The target is a DUF262 domain-containing protein from Gammaproteobacteria.

Target sequence: MESFLSATDNGISAKRMKDKYLILRFLGFYLLRTNQLGNLEYKSDIDEFLAAVMKQINSYDDSKIVELENLFLNAMNNCYKVLGNNAYRFDNPERRRPINMGLFESLSYAFALPRAENINSSKFKQRVDSLKAEMDQSKMFTAIDSSNAVKYRFDKADEIRMELSHA

Starting minibinder sequence: MIEKLYEIEERMDSSDPEERKKAVDELEELLRKARDSDSEDAFEEWQLAAFILFRYLLRKRLFRKQ

The two are predicted to dock like this:
């Protein structure tokens, strides 16, 4: 029935459902960085990590699922409000670059806050534009699944997230 | 495109397993196209498709069918 989503295909499913892992990757890293995965660590094996995340999500009650849905919706709304149509793209004045998975994961995490009514959009747009320029030069967005690449982008995202929390 | 995405979401809840699979495949194709698109509207389309997929996967817990 749900063969492409079955946890029994977890390693193979990760390779065959690349675009579907967009959501699971966001959830996994969000739960990791917010200390909701217990002792689980990310060790540069995305397939093993996502399999563990799937197992934990399958244990959540409906209340937790609704919480995560609202959180994701808030992150999307905040990213659009502050960053606009190019939120998850590196800048290019001549040609629009495709949506980047690393930017999606890290910036959505940074803006995944309960309330964003007080966000100074101009200030944080400039802050994020500067960060994107730095990230683009870093080589950390070519092979995004290494432990170093994950740590880099989420440490940078935490800086933004902390600044948003003190605004 | 918004009407198509809502139609897809409705079919993702169909009682027919084949219709559900078709709907998910179509959603994934739209996600892929929007991801790579230069269109001014692609971001909003991508966001809506991503949210529909997010809700579907979480609410169905399809990674671990009981």
């Amino acid at each position: 029935m749900e063969s492409f989503l079955s946890a029994t295909d977890n390693g193979i499913s990760a390779k065959r459902m690349k675009d579907k892992y967009l959501i699971l990757r966001f959830l996994g890293f969000y739960l990791l960085r917010t200390n909701q995965l217990g002792n689980l660590e990310y060790k540069s094996d995305i397939d093993e990590f996502l399999a563990a995340v799937m197992k934990q999500i399958n244990s959540y009650d409906d209340s937790k699922i609704v919480e995560l849905e609202n959180l994701f919706l808030n992150a999307m709304n905040n990213c659009y409000k502050v960053l606009g149509n190019n939120a998850y793209r590196f800048d290019n004045p001549e040609r629009r670059r495709p949506i980047n998975m690393g930017l999606f994961e890290s910036l959505s995490y940074a803006f995944a806050l309960p309330r964003a009514e007080n966000i100074n959009s101009s200030k944080f747009k400039q802050r994020v534009d500067s960060l994107k320029a730095e990230m683009d030069q870093s080589k950390m967005f070519t092979a995004i699944d290494s432990s170093n690449a994950v740590k880099y982008r989420f440490d940078k995202a935490d800086e933004i997230r902390m600044e948003l929390s003190h605004a | 495109m918004i009407e198509k995405l809502y139609e897809i979401e409705e079919r993702m809840d169909s009682s027919d397993p084949e219709e559900r699979k078709k709907a998910v495949d179509e959603l994934e194709e739209l996600l892929r196209k929007a991801r790579d698109s230069d269109s001014e509207d692609a971001f909003e389309e991508w966001q809506l498709a991503a949210f529909i997929l997010f809700r579907y996967l979480l609410r169905k817990r399809l990674f671990r069918k009981q």

All structures and binding changes here are computed predictions, and none has been checked by measurement.

## Step 1: Position 20

Problem: What happens when the binder's second helix takes R to F at position 20?

Solution: The mutation is predicted to be harmless but no help. Neither side chain keeps a contact with the target, so the ring apparently has nothing to work with. The starting sequence remains the working design.

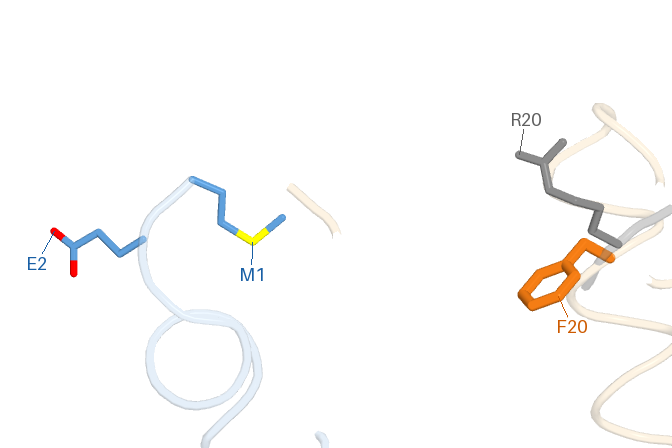
R to F at position 20, with the old side chain gray, the new one orange, and target M1 and E2 blue. The close-ups each come from a single predicted structure, whose polar contacts are dashed; the text follows the consensus of the predictions, so the two can differ.

## Step 2: Position 17

Problem: What about P to A at position 17, in the same helix?

Solution: Predicted binding stays level, and the mutation is dropped. Neither residue steadily touches the target. Elsewhere, binder D25 gains a salt bridge with target R16, while binder R32 approaches the like-charged target K15; these effects may cancel.

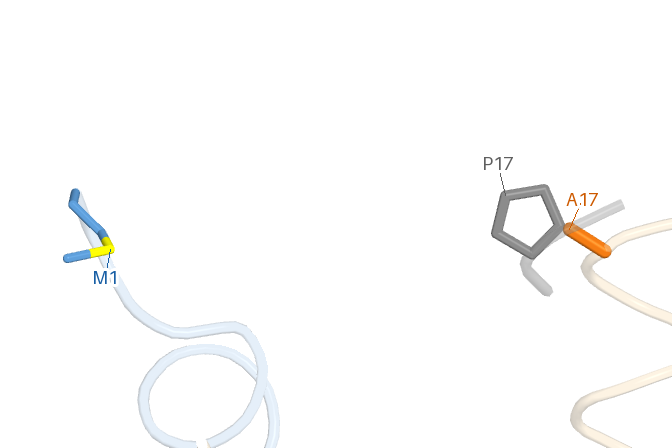
P to A at position 17, shown with target M1.

## Step 3: Position 62

Problem: In the third helix, how does L to M at position 62 fare?

Solution: The modelled interaction hardly changes, so L62 stays. Leucine has no lasting contact, and methionine only grazes target K20. Binder E28 and L57 gain packing against target D19 and K20, respectively, but binder E44 loses its hydrogen bond to target Y80.

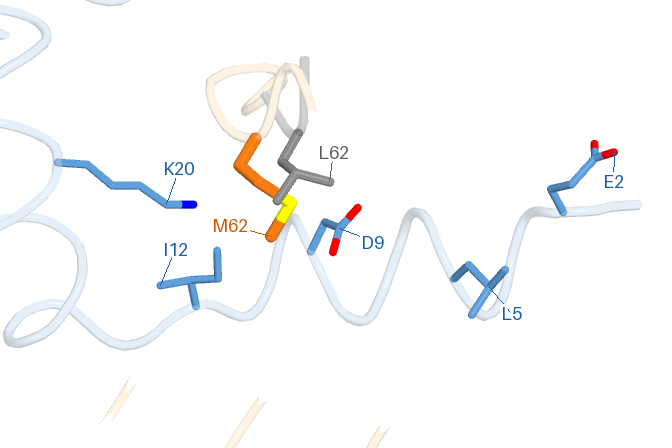
L to M at position 62, with target E2, L5, D9, I12 and K20.

## Step 4: Position 54

Problem: What follows from F to M at position 54, also in the third helix?

Solution: The swap is predicted to be neutral and is not kept. Binder F54 lies against target I23, L27, L68, E69 and F72; methionine retains only I23 and F72. New packing elsewhere, including binder L31 against target L22, may compensate, or the ring may simply be dispensable.

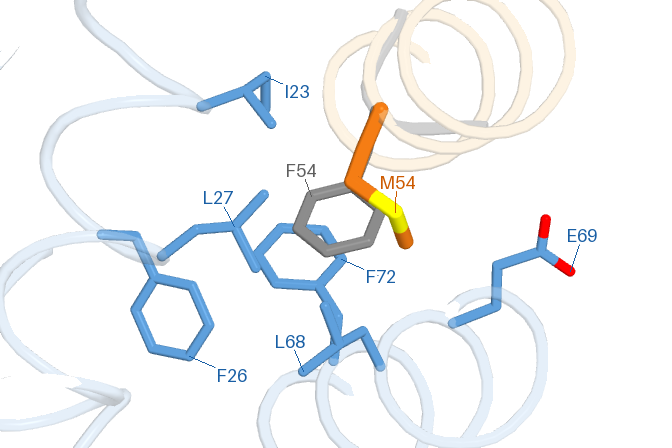
F to M at position 54, with target I23, F26, L27, L68, E69 and F72.

## Step 5: Position 44

Problem: Earlier in that helix, what does E to Y at position 44 do?

Solution: It leaves predicted binding much the same, and the working design stands. Binder E44 packs against and hydrogen-bonds to target Y80, whereas tyrosine finds no steady partner. As in step 3, that bond seems expendable, though new contacts, such as binder F51 with target M76, could mask a cost.

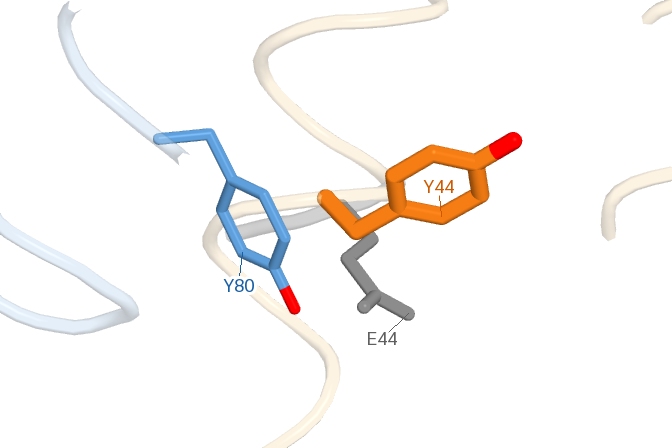
E to Y at position 44, shown with target Y80.

## Step 6: Position 57

Problem: How does the complex respond to L to R at position 57, in the third helix?

Solution: The mutation is predicted to destabilize the complex and is discarded. Binder L57 only brushes target K20, yet with arginine the binder cannot be placed reliably. Repulsion between two positive side chains is a plausible cause.

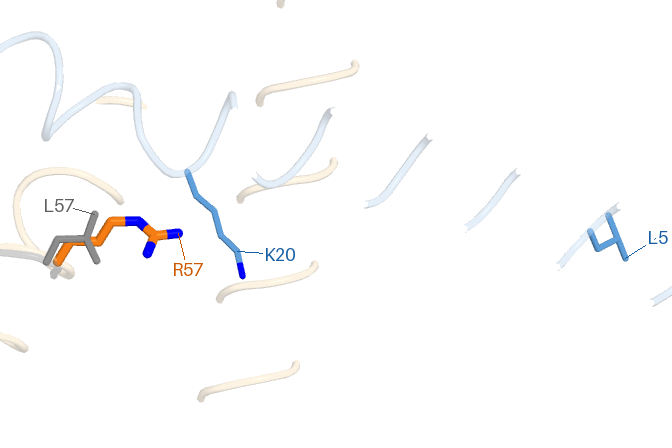
L to R at position 57, with target L5 and K20.

## Step 7: Positions 35, 43, 47 and 54

Problem: What comes of combining R to Y at position 35, F to M at position 43, Q to E at position 47 and F to E at position 54?

Solution: The set is predicted to impair binding severely and is rejected. In the working design, R35 forms a salt bridge with target D19, binder F43 rests against target Y80 and Y88, and binder Q47 hydrogen-bonds to the target's M76 backbone. Putting a charge in F54's largely hydrophobic surroundings may be costly, but the variant's pose is uncertain and no single mutation can be blamed.

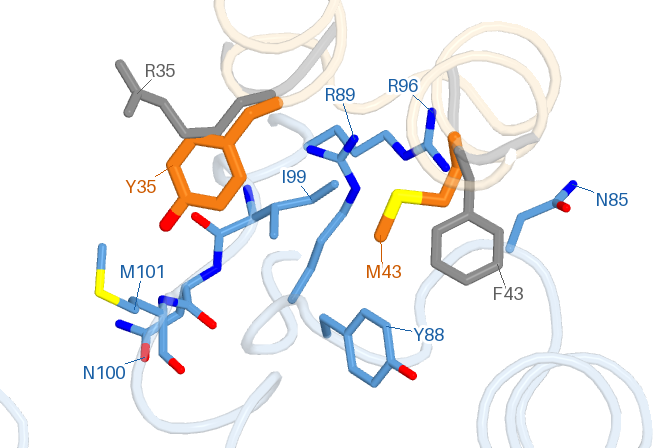
R to Y at position 35 and F to M at position 43, laid onto the earlier pose, with target residues including N85, Y88, R89 and I99.

## Step 8: Positions 38, 47, 58 and 64

Problem: And D to Y at position 38, Q to G at position 47, L to Y at position 58 and R to M at position 64?

Solution: The modelled interaction gets weaker, so none is kept. Beforehand, binder loop residues D38 and R64 skim target R96 and contact target N58, respectively, while binder L58 sits against target L27 and I65. Glycine might loosen the third helix, or tyrosine crowd L58's site, but there is no dependable pose to tell us.

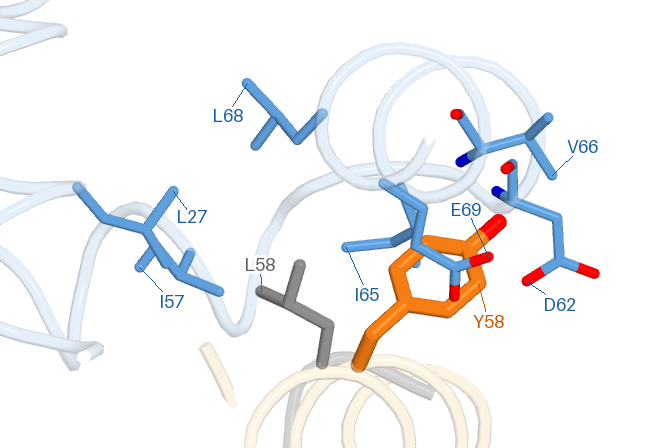
L to Y at position 58, laid onto the earlier pose, with target residues including L27, I65 and L68.

## Step 9: Positions 28, 37, 51 and 59

Problem: Where do E to S at position 28, S to V at position 37, F to L at position 51 and R to Y at position 59 lead?

Solution: Together they are predicted to be harmful and are set aside. Binder E28 and S37 hardly touch the target, but binder F51 packs against target F72 and L73, and binder R59 pairs with target E69. Disturbing those contacts may explain the loss, though the variant's placement is unresolved.

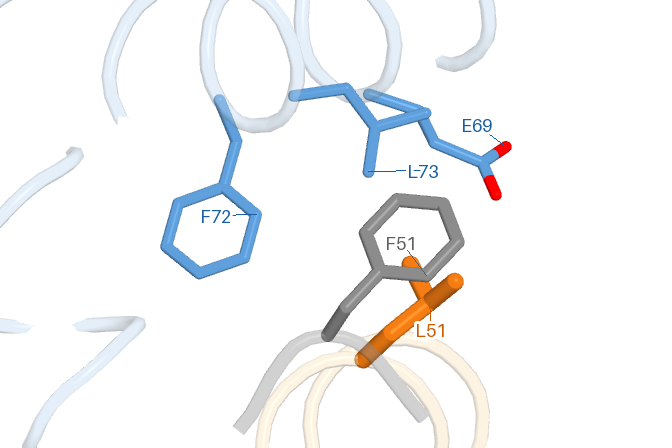
F to L at position 51, with target E69, F72 and L73.

## Step 10: Position 35

Problem: What is the effect of R to E at position 35, in the second helix?

Solution: It is predicted to stabilize the complex greatly and enters the working design. Arginine forms a salt bridge with target D19 and a backbone hydrogen bond with target I99. Glutamate instead pairs with target K18, makes a backbone hydrogen bond to target R89 and packs against I99. Binder D25 also gains a salt bridge with target R16. Despite D19, this region's basic residues seem to suit an acid better.

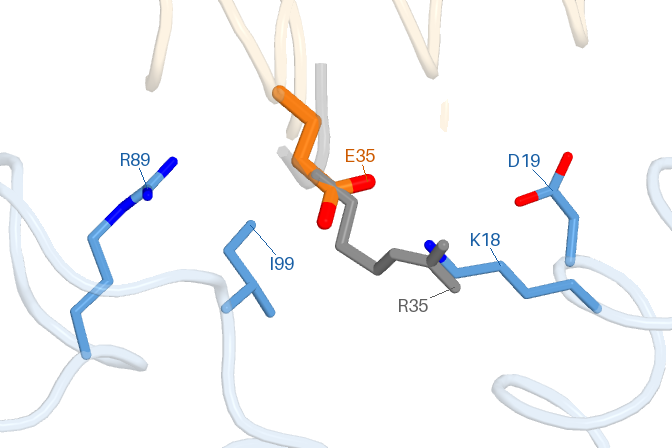
R to E at position 35, with target K18, D19, R89 and I99.

## Step 11: Position 51

Problem: How does F to G at position 51 play out in the third helix?

Solution: The modelled interaction gets much weaker, so F51 stays. Its ring now covers target E69, L73 and M76, and with glycine no trustworthy pose emerges. Lost packing and a more flexible helix are both likely contributors.

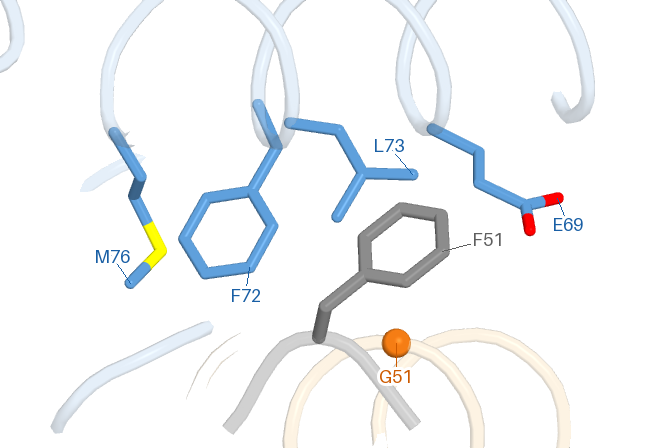
F to G at position 51, with target E69, F72, L73 and M76.

## Step 12: Position 38

Problem: In the loop before the third helix, what does D to E at position 38 do?

Solution: Predicted binding is essentially unchanged, and D38 is retained. Aspartate now forms a salt bridge with target R96, while the longer glutamate makes only glancing contact. That bridge apparently contributes little.

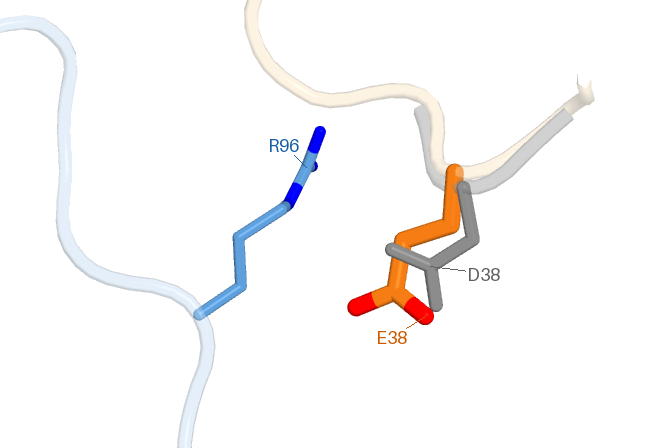
D to E at position 38, shown with target R96.

## Step 13: Position 43

Problem: What should we expect from F to T at position 43, early in the third helix?

Solution: This mutation is predicted to improve binding and is carried forward. Phenylalanine lies across target Y80, G84, N85, A87 and Y88. Threonine still touches Y80 and N85, and adds hydrogen bonds to the target's N85 backbone and R89. Binder A34 and E35 also gain backbone hydrogen bonds, to target R89 and I99 respectively. A small polar residue may let these target loops settle closer.

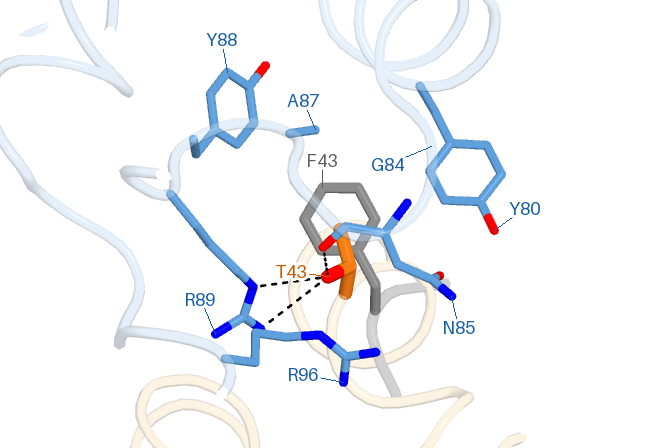
F to T at position 43, with target residues including Y80, N85, Y88 and R89.

## Step 14: Positions 28, 44, 54 and 61

Problem: What results from E to M at position 28, E to L at position 44, F to A at position 54 and R to N at position 61?

Solution: The combination is predicted to be helpful, and all four join the working design. At binder position 28, methionine gives up a salt bridge with target R16, but removes a negative charge beside target D19 and packs against target I12. Binder L44 keeps the contact with target Y80. Binder A54 touches just I23 and F72 of the broad target patch that F54 covers. Binder N61 trades a salt bridge with target D62 for a hydrogen bond to target S3 and packing against target N58.

The pose shifts, bringing binder V24 against target G11 and I12. The smaller alanine may permit this, but the credit belongs to the set.

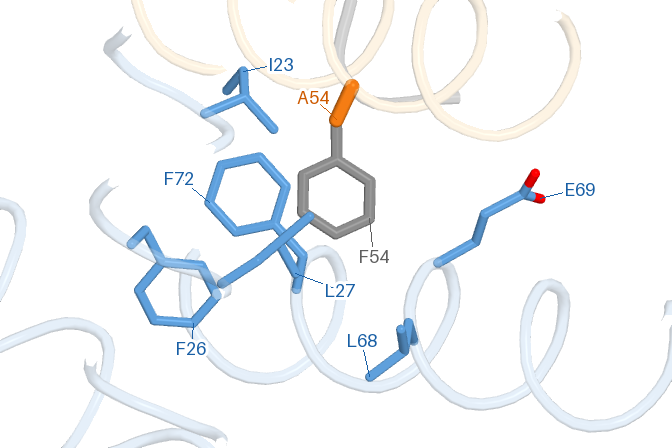
F to A at position 54, with target I23, F26, L27, L68, E69 and F72.

## Step 15: Position 15

Problem: What happens with S to P at position 15, in a binder loop?

Solution: It is predicted to make little difference and is not adopted. Neither residue holds on to the target, and binder L58 loses contact with target L27 at no evident cost.

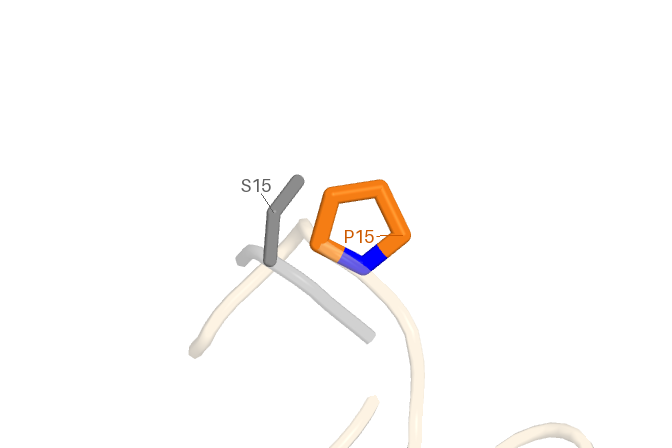
S to P at position 15, with no target residue near enough to draw.

## Step 16: Positions 31, 39, 40 and 44

Problem: How do L to R at position 31, S to K at position 39, E to F at position 40 and L to W at position 44 fare together?

Solution: They are predicted to destabilize the complex sharply, and the working design stands. Binder R31 gains a salt bridge with target D19, and binder W44 reaches beyond target Y80 to M76 and N77. However, binder positions 39 and 40 lose their backbone hydrogen bonds to target R96 and N85. The pose shifts, binder A34 loses its bond to target R89, and binder V24 and M28 leave target I12. These losses probably outweigh the gains, though no mutation is isolated.

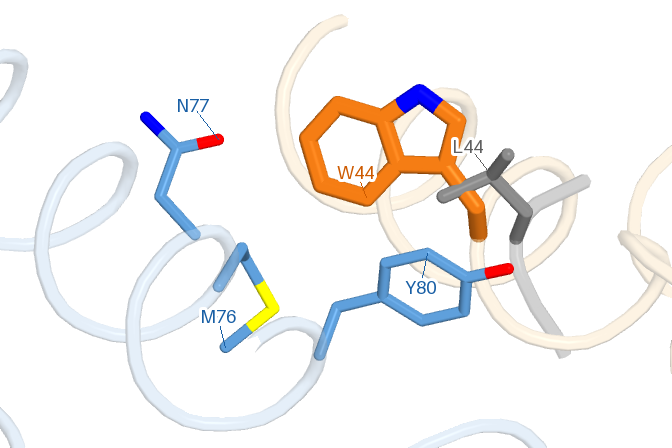
L to W at position 44, with target M76, N77 and Y80.

## What the predictions favor

The best design comes from step 14 and is predicted to bind far better than the start. It carries M28, E35, T43, L44, A54 and N61.

Final sequence: MIEKLYEIEERMDSSDPEERKKAVDELMELLRKAEDSDSEDATLEWQLAAFILARYLLRKNLFRKQ

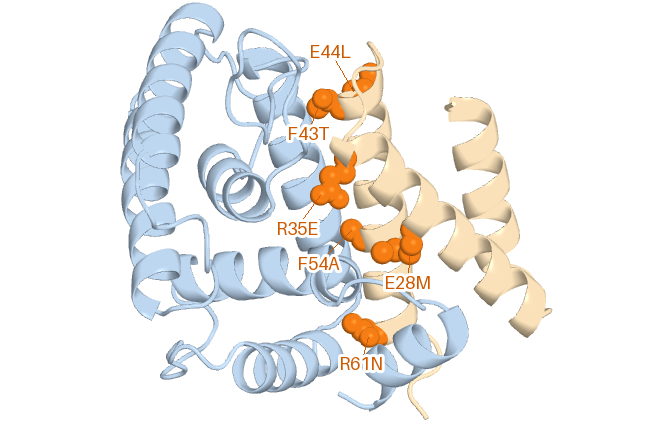
The whole final complex, with the target pale blue, the binder pale orange, and side chains that differ from the start as orange spheres.

The predictions favor an acid at binder position 35, facing target R16 and K18, and a small hydrogen-bonding residue at binder position 43, beside target N85 and R89. Each is supported by a single mutation. Around them, binder A34, S39 and E40 make backbone hydrogen bonds to the target's loops.

Along the third helix, they favor hydrophobic packing: binder F51 against target F72 and L73, with binder L53, L57 and L58 covering the patch around target I23 and L27. Binder W46 contacts target L22, Y88, I99 and F104, though it is never varied, and binder R59 pairs with target E69. Position 54 needs no ring, while nonpolar M28, L44 and A54 and polar N61 are favored only as a group.

The predictions argue against glycine at binder position 51 and arginine at 57. Less certainly, since the evidence comes from combined mutations, they discourage a charge at 54 and bulky replacements at loop positions 39 and 40.